# Side-chain substitutions in an antibody Fv against an IDEAL domain-containing protein

A helical surface that mixes aliphatic and aromatic side chains with amides and charges poses a chemical problem: a binder must cover the nonpolar groups without burying polar ones unpaired. The target here, an IDEAL domain-containing protein from Bacillaceae, presents such a surface to an antibody Fv. All structures and outcomes below are computed predictions, plausible but untested by experiment.

Target sequence: MKNEKSYTELMKARKMSKKVSVEAFMMNVYVQMIIDESLFHYHKNLLQEKIDSALDANDPSLFHLLSARYKKFLNDWGVAA

Starting Fv: VH: QVQLVQSGAEVKKPGESVKVSCKASGYDFEFYLMHWVRQAPGQGLEWMGWIYAELGLTQYNEKFKGRVTITADKSTSTAYMELSSLRSEDTAVYYCARSGPPLDYWGQGTTVTVSS VL: DIQMTQSPSSLSASVGDRVTITCKASQNINKYLAWYQQKPGKAPKLLISSASRLQSGVPSRFSGSGSGTDFTLTISSLQPEDFATYFCQQNLVTPYTFGQGTKVEIK

Predicted complex (target, then binder):
Amino acid sequence: MKNEKSYTELMKARKMSKKVSVEAFMMNVYVQMIIDESLFHYHKNLLQEKIDSALDANDPSLFHLLSARYKKFLNDWGVAA
Amino acid sequence: QVQLVQSGAEVKKPGESVKVSCKASGYDFEFYLMHWVRQAPGQGLEWMGWIYAELGLTQYNEKFKGRVTITADKSTSTAYMELSSLRSEDTAVYYCARSGPPLDYWGQGTTVTVSS
Amino acid sequence: DIQMTQSPSSLSASVGDRVTITCKASQNINKYLAWYQQKPGKAPKLLISSASRLQSGVPSRFSGSGSGTDFTLTISSLQPEDFATYFCQQNLVTPYTFGQGTKVEIK
């Protein structure tokens, strides 16, 4: 008797454990989205800086190369150039 | 054009370590993540981790935490994966693969055999 | 970890057949799903990203569909070079898990 739990109380404990598992999953997704967004913006800014430098140096060959890389980068991340 | 060339096959004993290299060419190495993926004989693919060489950032599969170390050398455009405390179940082909974000180019694979 | 379950594990088909391979995720992964083709002794080759986006250089007979938890790779008219093993992979959250693979064999 003292060690027995009602079926209802056992199902409540199982439901709470499942709820915690879903919350942990959503937190992991959120953290991963922050990491991915940070990498995207860092990479984007780095490419933009290189493109600006090619313009400042009046280097059309380098500008066209970097612009093509920028468009490919955006396309790979699912963003239209 | 884009090429990922991996180091040669390795034969190891349990408890040893292995370090596999992946030399990248044909693209700006620092603008993409480099992943490591392994495949045991007759088995599926298992993701091990990645490195973003520009910042030295990594993420690892928790299964390998403490045993896998992924590094990169930007000056040589080379990524490395070191797996320590080898076991027989670590026998597999180890691949490097570029991501930005899909794994669009893969190395030829490096066979690591762990036997007593 | 997100489990990726493929069906069938293997199938036999003839040249010209329509082939359908399914992949089921244990959690909602939105569209963060890729398909790879692997031939014996070779590295995997990316076919499709973001569930349905065909990679450059991949024949148009390959298509992907689905979102959430249920995904499909379709080969509309199977060719001799398509006999291979196909894998799905989720890339929403680490570890980026793969399905167990589907071997497509000649009948």

Numbering is sequential along each chain and follows no antibody scheme. Binder residues are marked heavy or light, and all others belong to the target. Each mutant is compared with the parent, the best design up to that point.

## 1. Heavy E54L and heavy L55K

Following heavy E54L and L55K, the complex shows severely impaired predicted binding. In the parent, both CDR-H2 residues rest against target Y42, with heavy E54 also hydrogen-bonding to it and touching L46. The mutant cannot be placed reliably on the target, so its contacts offer no explanation and neither substitution can be singled out. The parent stays.

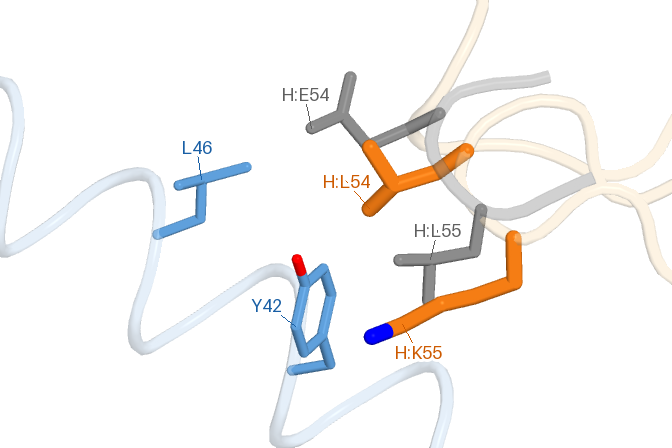
Heavy E54L and L55K beside target Y42 and L46, with old side chains gray, new ones orange and target residues blue. These views use one predicted model apiece and draw its polar contacts as dashes; the text goes by what most predictions agree on, which may be fewer bonds.

## 2. Heavy F31L and heavy L33R

With heavy F31L and L33R in place, predicted binding rises. In CDR-H1, heavy L31 keeps the backbone hydrogen bond to target H43 and the packing on H43 and L46, but gives up L47 and K50. Heavy R33 still lies against L39, as the leucine did, and adds a salt bridge to D36. Heavy R98 also pairs with D76, and heavy Y32 meets H43 and D76.

Pairing the target's carboxylates plausibly drives the gain, although neither substitution is tested alone. Both are carried forward.

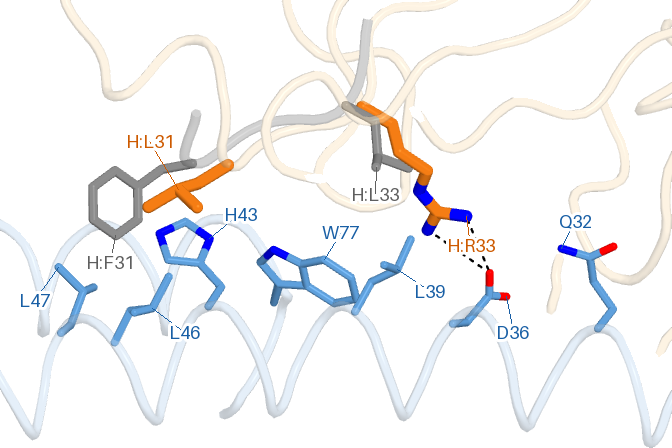
Heavy F31L and L33R with target residues including D36, L39, H43 and L46.

## 3. Heavy L31W and light S56K

Heavy L31W with light S56K seems to diminish predicted affinity. The tryptophan reaches target L47 but loses L46 and the backbone hydrogen bond to H43. Heavy Y52 shifts from Y42 to H43, heavy L55 leaves Y42, and heavy Y32 leaves H43. Light position 56, in CDR-L2, makes no lasting contact in either form, so the rearrangement around the indole is the likelier cause. Neither is kept.

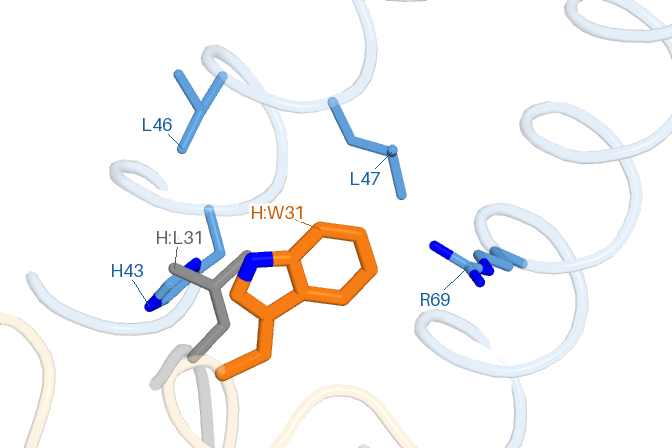
Heavy L31W near target H43, L46, L47 and R69.

## 4. Heavy L31W and heavy P102A

For heavy L31W and P102A, predicted binding deteriorates sharply relative to the parent. Heavy W31 spreads over target H43, L46, L47 and F73, yet the backbone bond to H43 is lost and heavy Y52 and L55 again leave Y42. Heavy P102 only grazes D76, and the alanine has no stable partner. Removing a proline may relax CDR-H3, but the contacts do not explain the size of the loss. The parent stands.

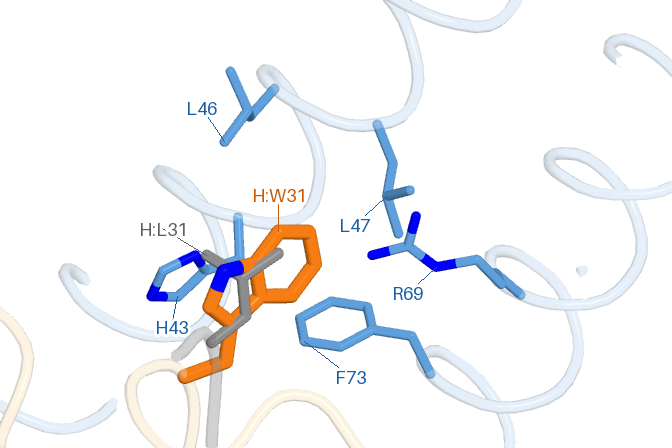
Heavy L31W among target H43, L46, L47, R69 and F73.

## 5. Heavy L103M and light S56K

With heavy L103M and light S56K, the modelled hold on the target is essentially unchanged. Neither the CDR-H3 position nor the CDR-L2 position engages the target consistently, before or after. The longer hydrophobic chain and the added charge presumably have nothing to act on, and neither is adopted.

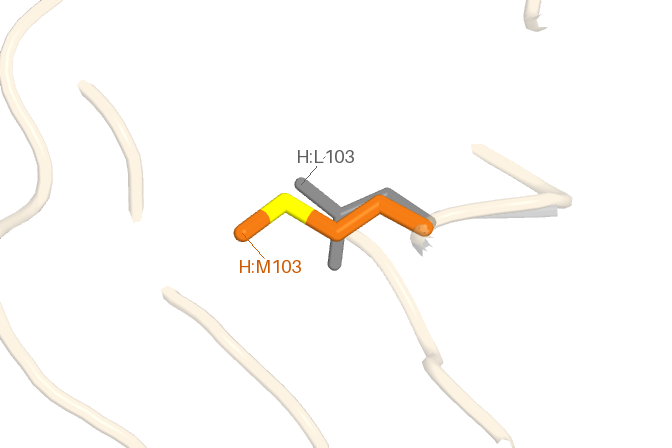
Heavy L103M, with no target residue near enough to be drawn.

## 6. Heavy L31W and heavy L103M

The predicted outcome for heavy L31W and L103M, against the parent, is a loss. Heavy W31 hydrogen-bonds to target H43 and trades L46 for L47, while heavy M103 remains out of contact. Once more, heavy Y52 turns to H43, and both it and heavy L55 release Y42. As heavy L103M is tolerated in mutant 5, the tryptophan appears to fit poorly among its present neighbours. The parent is retained.

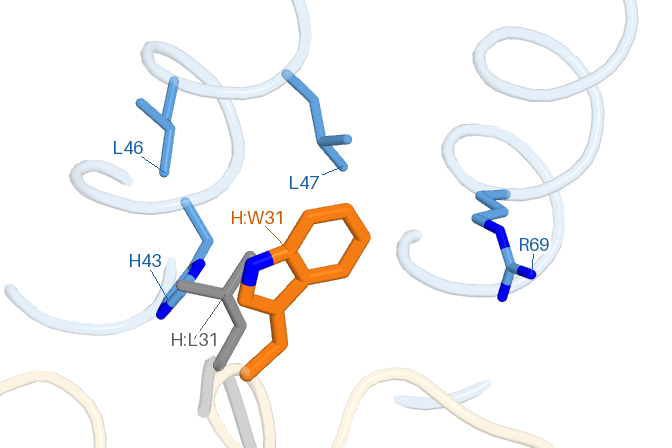
Heavy L31W beside target H43, L46 and L47.

## 7. Heavy L31W and heavy Y52L

Following heavy L31W and Y52L, the complex shows improved predicted binding. Heavy W31 extends the leucine's packing on target H43 and L46 to L47 and F73, though without the backbone bond. In CDR-H2, heavy L52 keeps the tyrosine's contact with L39 and drops Y42. Heavy E54 now hydrogen-bonds to H43, heavy R33 bonds to Q32, and heavy Y32 moves from H43 to W77.

In mutants 3, 4 and 6, heavy Y52 is drawn toward H43 alongside the tryptophan. A smaller, nonpolar leucine may relieve that crowding, although heavy Y52L is not tested alone. The pair enters the parent.

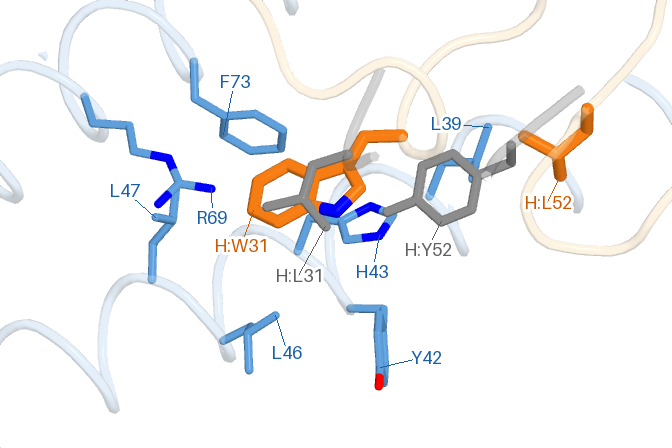
Heavy L31W and Y52L with target L39, Y42, H43, L46, L47 and F73.

## 8. Heavy W50M and light R53W

With heavy W50M and light R53W in place, predicted binding falls. In CDR-H2, heavy W50 lies on target I35, whereas the methionine merely brushes Q32. In CDR-L2, light R53 rests on G78, which the tryptophan hardly reaches. Light T94 also loses its packing on Q32. A flexible thioether probably covers I35 less well than a broad ring, but either substitution could be responsible. Both are dropped.

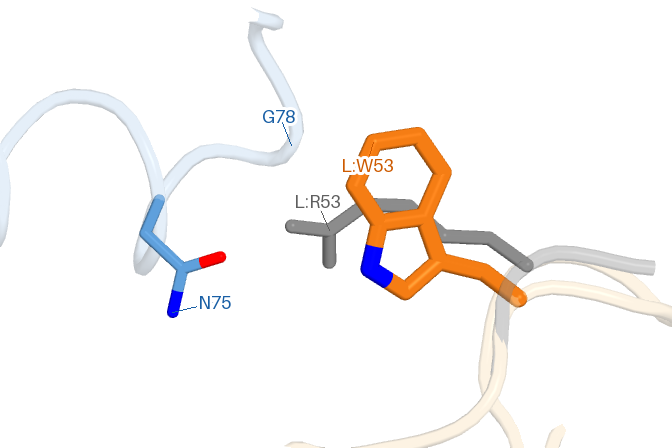
Light R53W next to target N75 and G78.

## 9. Light S56K

Light S56K seems to leave predicted affinity intact. Serine and lysine alike only skim target N75. Together with mutant 5, this suggests a rim position where a positive charge finds no useful partner. The parent keeps its serine.

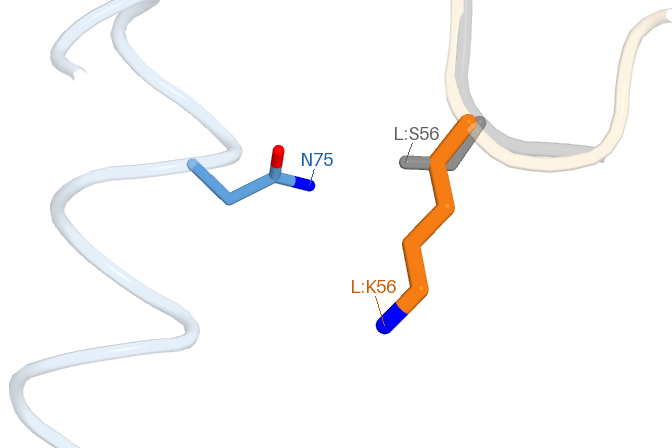
Light S56K near target N75.

## 10. Heavy E54L and light T94S

For heavy E54L and light T94S, predicted binding deteriorates relative to the parent. In CDR-L3, light T94 hydrogen-bonds to target N28 through both backbone and side chain, and packs against Q32. Serine keeps the hydroxyl but scarcely meets N28, suggesting that threonine's methyl group helps seat the residue. Heavy L54 gives up the glutamate's bond to H43, which heavy D28 takes over, and heavy W31 shifts from L47 and F73 to Y42. The mutant is set aside.

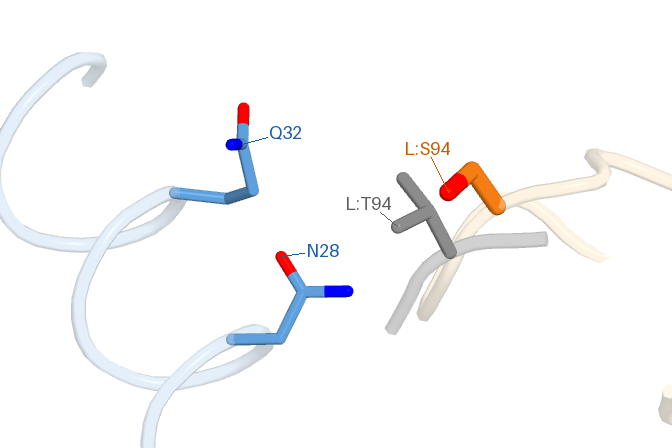
Light T94S beside target N28 and Q32.

## 11. Heavy E54L

With heavy E54L alone, the modelled hold on the target tightens. The leucine makes only glancing contact with target L39, so the benefit is probably indirect. Heavy D28 again takes over H43, here at the cost of its salt bridge to R69, and heavy W31 exchanges L47 and F73 for Y42. Removing a carboxylate from this largely nonpolar patch may let CDR-H1 settle more favorably.

The substitution is carried forward. It also isolates light T94S as the liability in mutant 10 and casts suspicion on heavy L55K in mutant 1, although that parent differs.

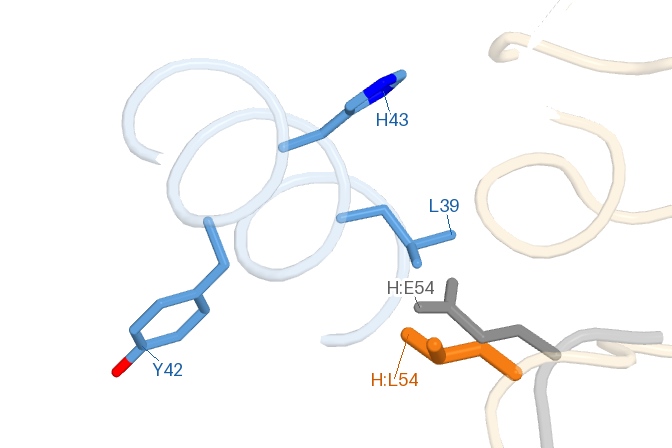
Heavy E54L near target L39, Y42 and H43.

## 12. Heavy D28Y and heavy R33S

The predicted outcome for heavy D28Y and R33S, against the parent, is a large loss. In the parent, heavy D28 hydrogen-bonds to target H43, while heavy R33 bonds to Q32, lies along I35 and forms a salt bridge with D36. Serine is uncharged and presumably too short for these roles. No dependable binding mode emerges for the mutant, however, so the cause remains uncertain. Neither substitution is kept.

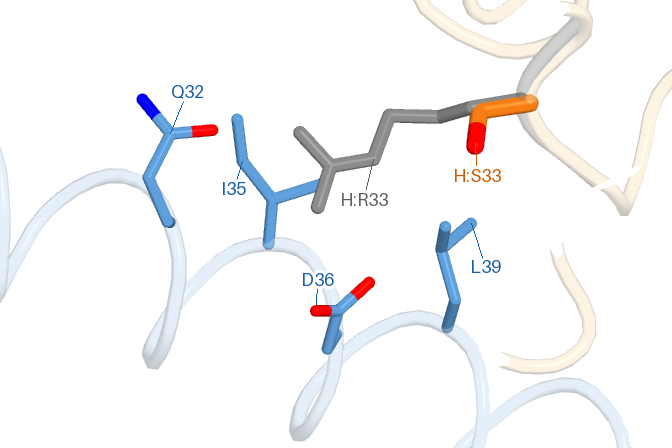
Heavy R33S laid onto the parent's pose, with target Q32, I35, D36 and L39.

## 13. Heavy W31G and light V93A

Following heavy W31G and light V93A, the complex shows impaired predicted binding. Glycine regains the backbone bond to target H43 but forfeits the indole's packing on Y42, H43 and L46. In CDR-L3, alanine retains F25 while losing valine's contacts with N28 and V29. The salt bridge from heavy R98 to D76 also breaks. Both truncations remove nonpolar surface, for which the recovered bond apparently cannot compensate. The parent stays.

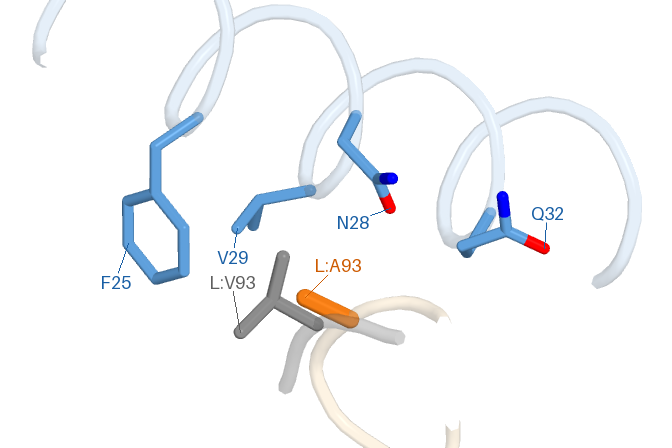
Light V93A with target F25, N28, V29 and Q32.

## 14. Heavy P101R and light T94H

With heavy P101R and light T94H in place, predicted binding falls steeply. In CDR-H3, heavy P101 sits against target D36 and W77, whereas arginine forms a salt bridge with D36 and leaves W77. Light H94 still touches Q32 but loses threonine's hydrogen bonds to N28. Heavy R33 and W50 both come off I35. The new ion pair seems insufficient to offset these losses, and neither substitution is adopted.

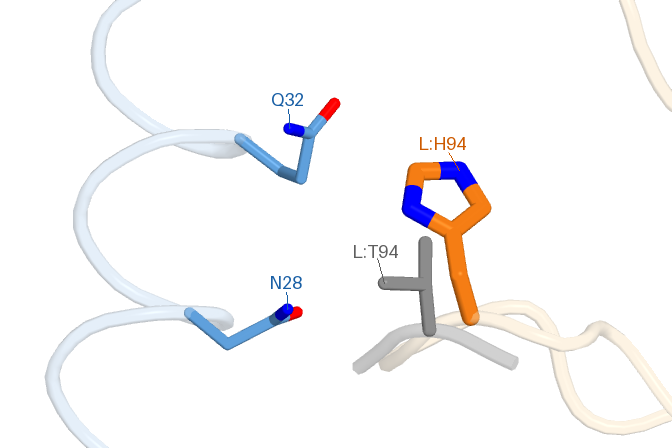
Light T94H beside target N28 and Q32.

## 15. Heavy W31T and light Y32V

Heavy W31T with light Y32V seems to diminish predicted affinity greatly. Threonine keeps target Y42 and makes the backbone bond to H43, but no longer packs on H43 or L46, and heavy D28 releases H43. In CDR-L1, valine fails to maintain the tyrosine's contact with M33. Short, branched side chains probably lack the reach of the rings they replace, though their separate costs are unresolved. The parent stands.

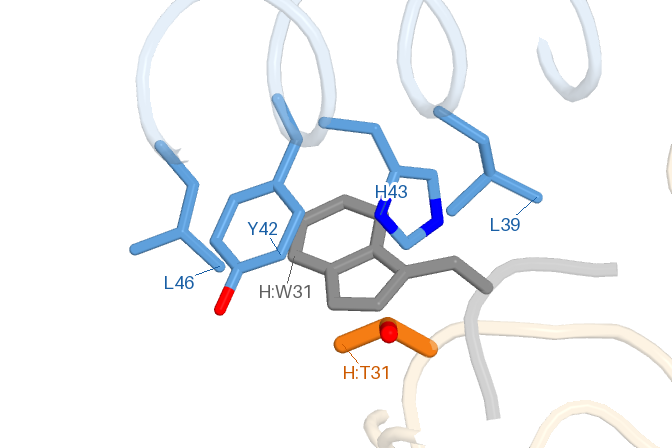
Heavy W31T with target L39, Y42, H43 and L46.

## 16. Heavy L52S and heavy P101R

For heavy L52S and P101R, predicted binding deteriorates markedly relative to the parent. Small, polar serine all but loses leucine's contact with target L39, although heavy R33 and L54 move onto it. Heavy R101 again gains the D36 salt bridge and gives up W77. Since heavy R33 already pairs with D36 in the parent, another arginine may add little while sacrificing proline's rigidity. Heavy P101R is never tested alone, so this remains an inference. Both are discarded.

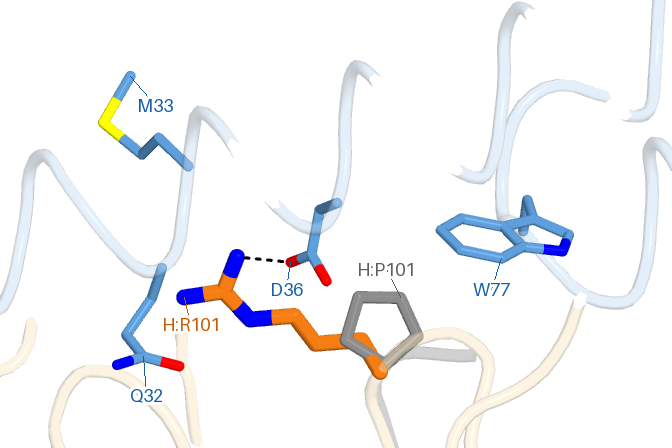
Heavy P101R among target Q32, M33, D36 and W77.

## 17. Heavy R98Q and heavy G100V

With heavy R98Q and G100V, the modelled hold on the target loosens substantially. Neutral glutamine loses the arginine's salt bridge to target D76 and only grazes K72. Valine presses against D76 and W77, which glycine just brushes, while heavy Y32 leaves W77, heavy P101 leaves D36 and heavy R33 leaves I35. Lost charge pairing, added bulk in CDR-H3, or both may be responsible. The parent is retained.

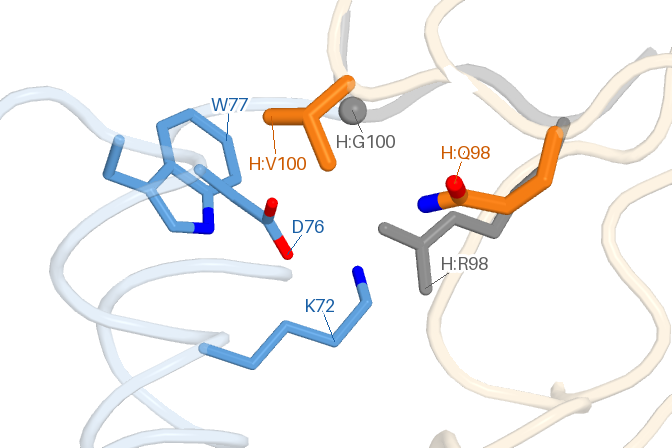
Heavy R98Q and G100V with target K72, D76 and W77.

## The final design and what the target favors

Mutant 11 is the best design overall, with far better predicted binding than the start and a confidently modelled interface. It differs from the starting Fv by heavy F31W, L33R, Y52L and E54L.

Final Fv: VH: QVQLVQSGAEVKKPGESVKVSCKASGYDFEWYRMHWVRQAPGQGLEWMGWILALLGLTQYNEKFKGRVTITADKSTSTAYMELSSLRSEDTAVYYCARSGPPLDYWGQGTTVTVSS VL: DIQMTQSPSSLSASVGDRVTITCKASQNINKYLAWYQQKPGKAPKLLISSASRLQSGVPSRFSGSGSGTDFTLTISSLQPEDFATYFCQQNLVTPYTFGQGTKVEIK

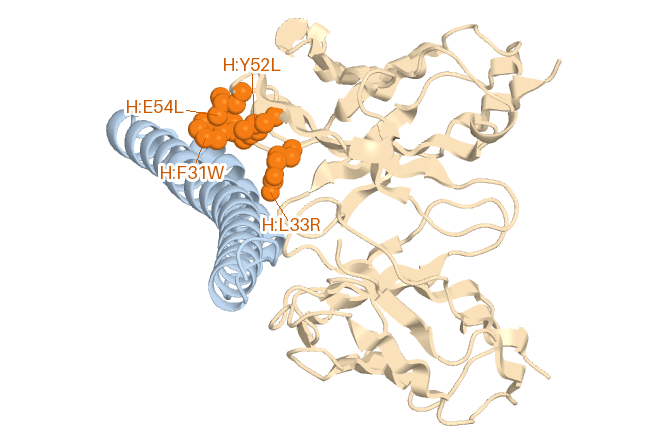
The final complex, with the target pale blue, the binder pale orange and side chains that differ from the start as orange spheres.

The predictions favor arginines at heavy 33 and 98, paired with target D36 and D76. Along the nonpolar stretch from I35 to L46, they favor tryptophan at heavy 50, leucine at heavy 52 and 54, and tryptophan at heavy 31, which helps only in combination with heavy L52. Heavy D28 supplies a polar partner for H43, while heavy Y32 and P101 cover W77.

On the light chain, the models favor light V93 against target F25, N28 and V29, an aromatic light Y32 on M33, and light T94 hydrogen-bonded to N28, where even serine falls short. Light 56 and heavy 103 appear tolerant of the substitutions tried but offer no gain.

The predictions disfavor shrinking the hydrophobic contacts on either chain, removing the paired arginines, and disturbing the glycine and prolines at heavy 100–102, although this evidence comes from double mutants. They also argue against judging a substitution by one new bond, since an extra salt bridge or a restored backbone hydrogen bond can accompany weaker predicted binding when the surrounding packing is lost.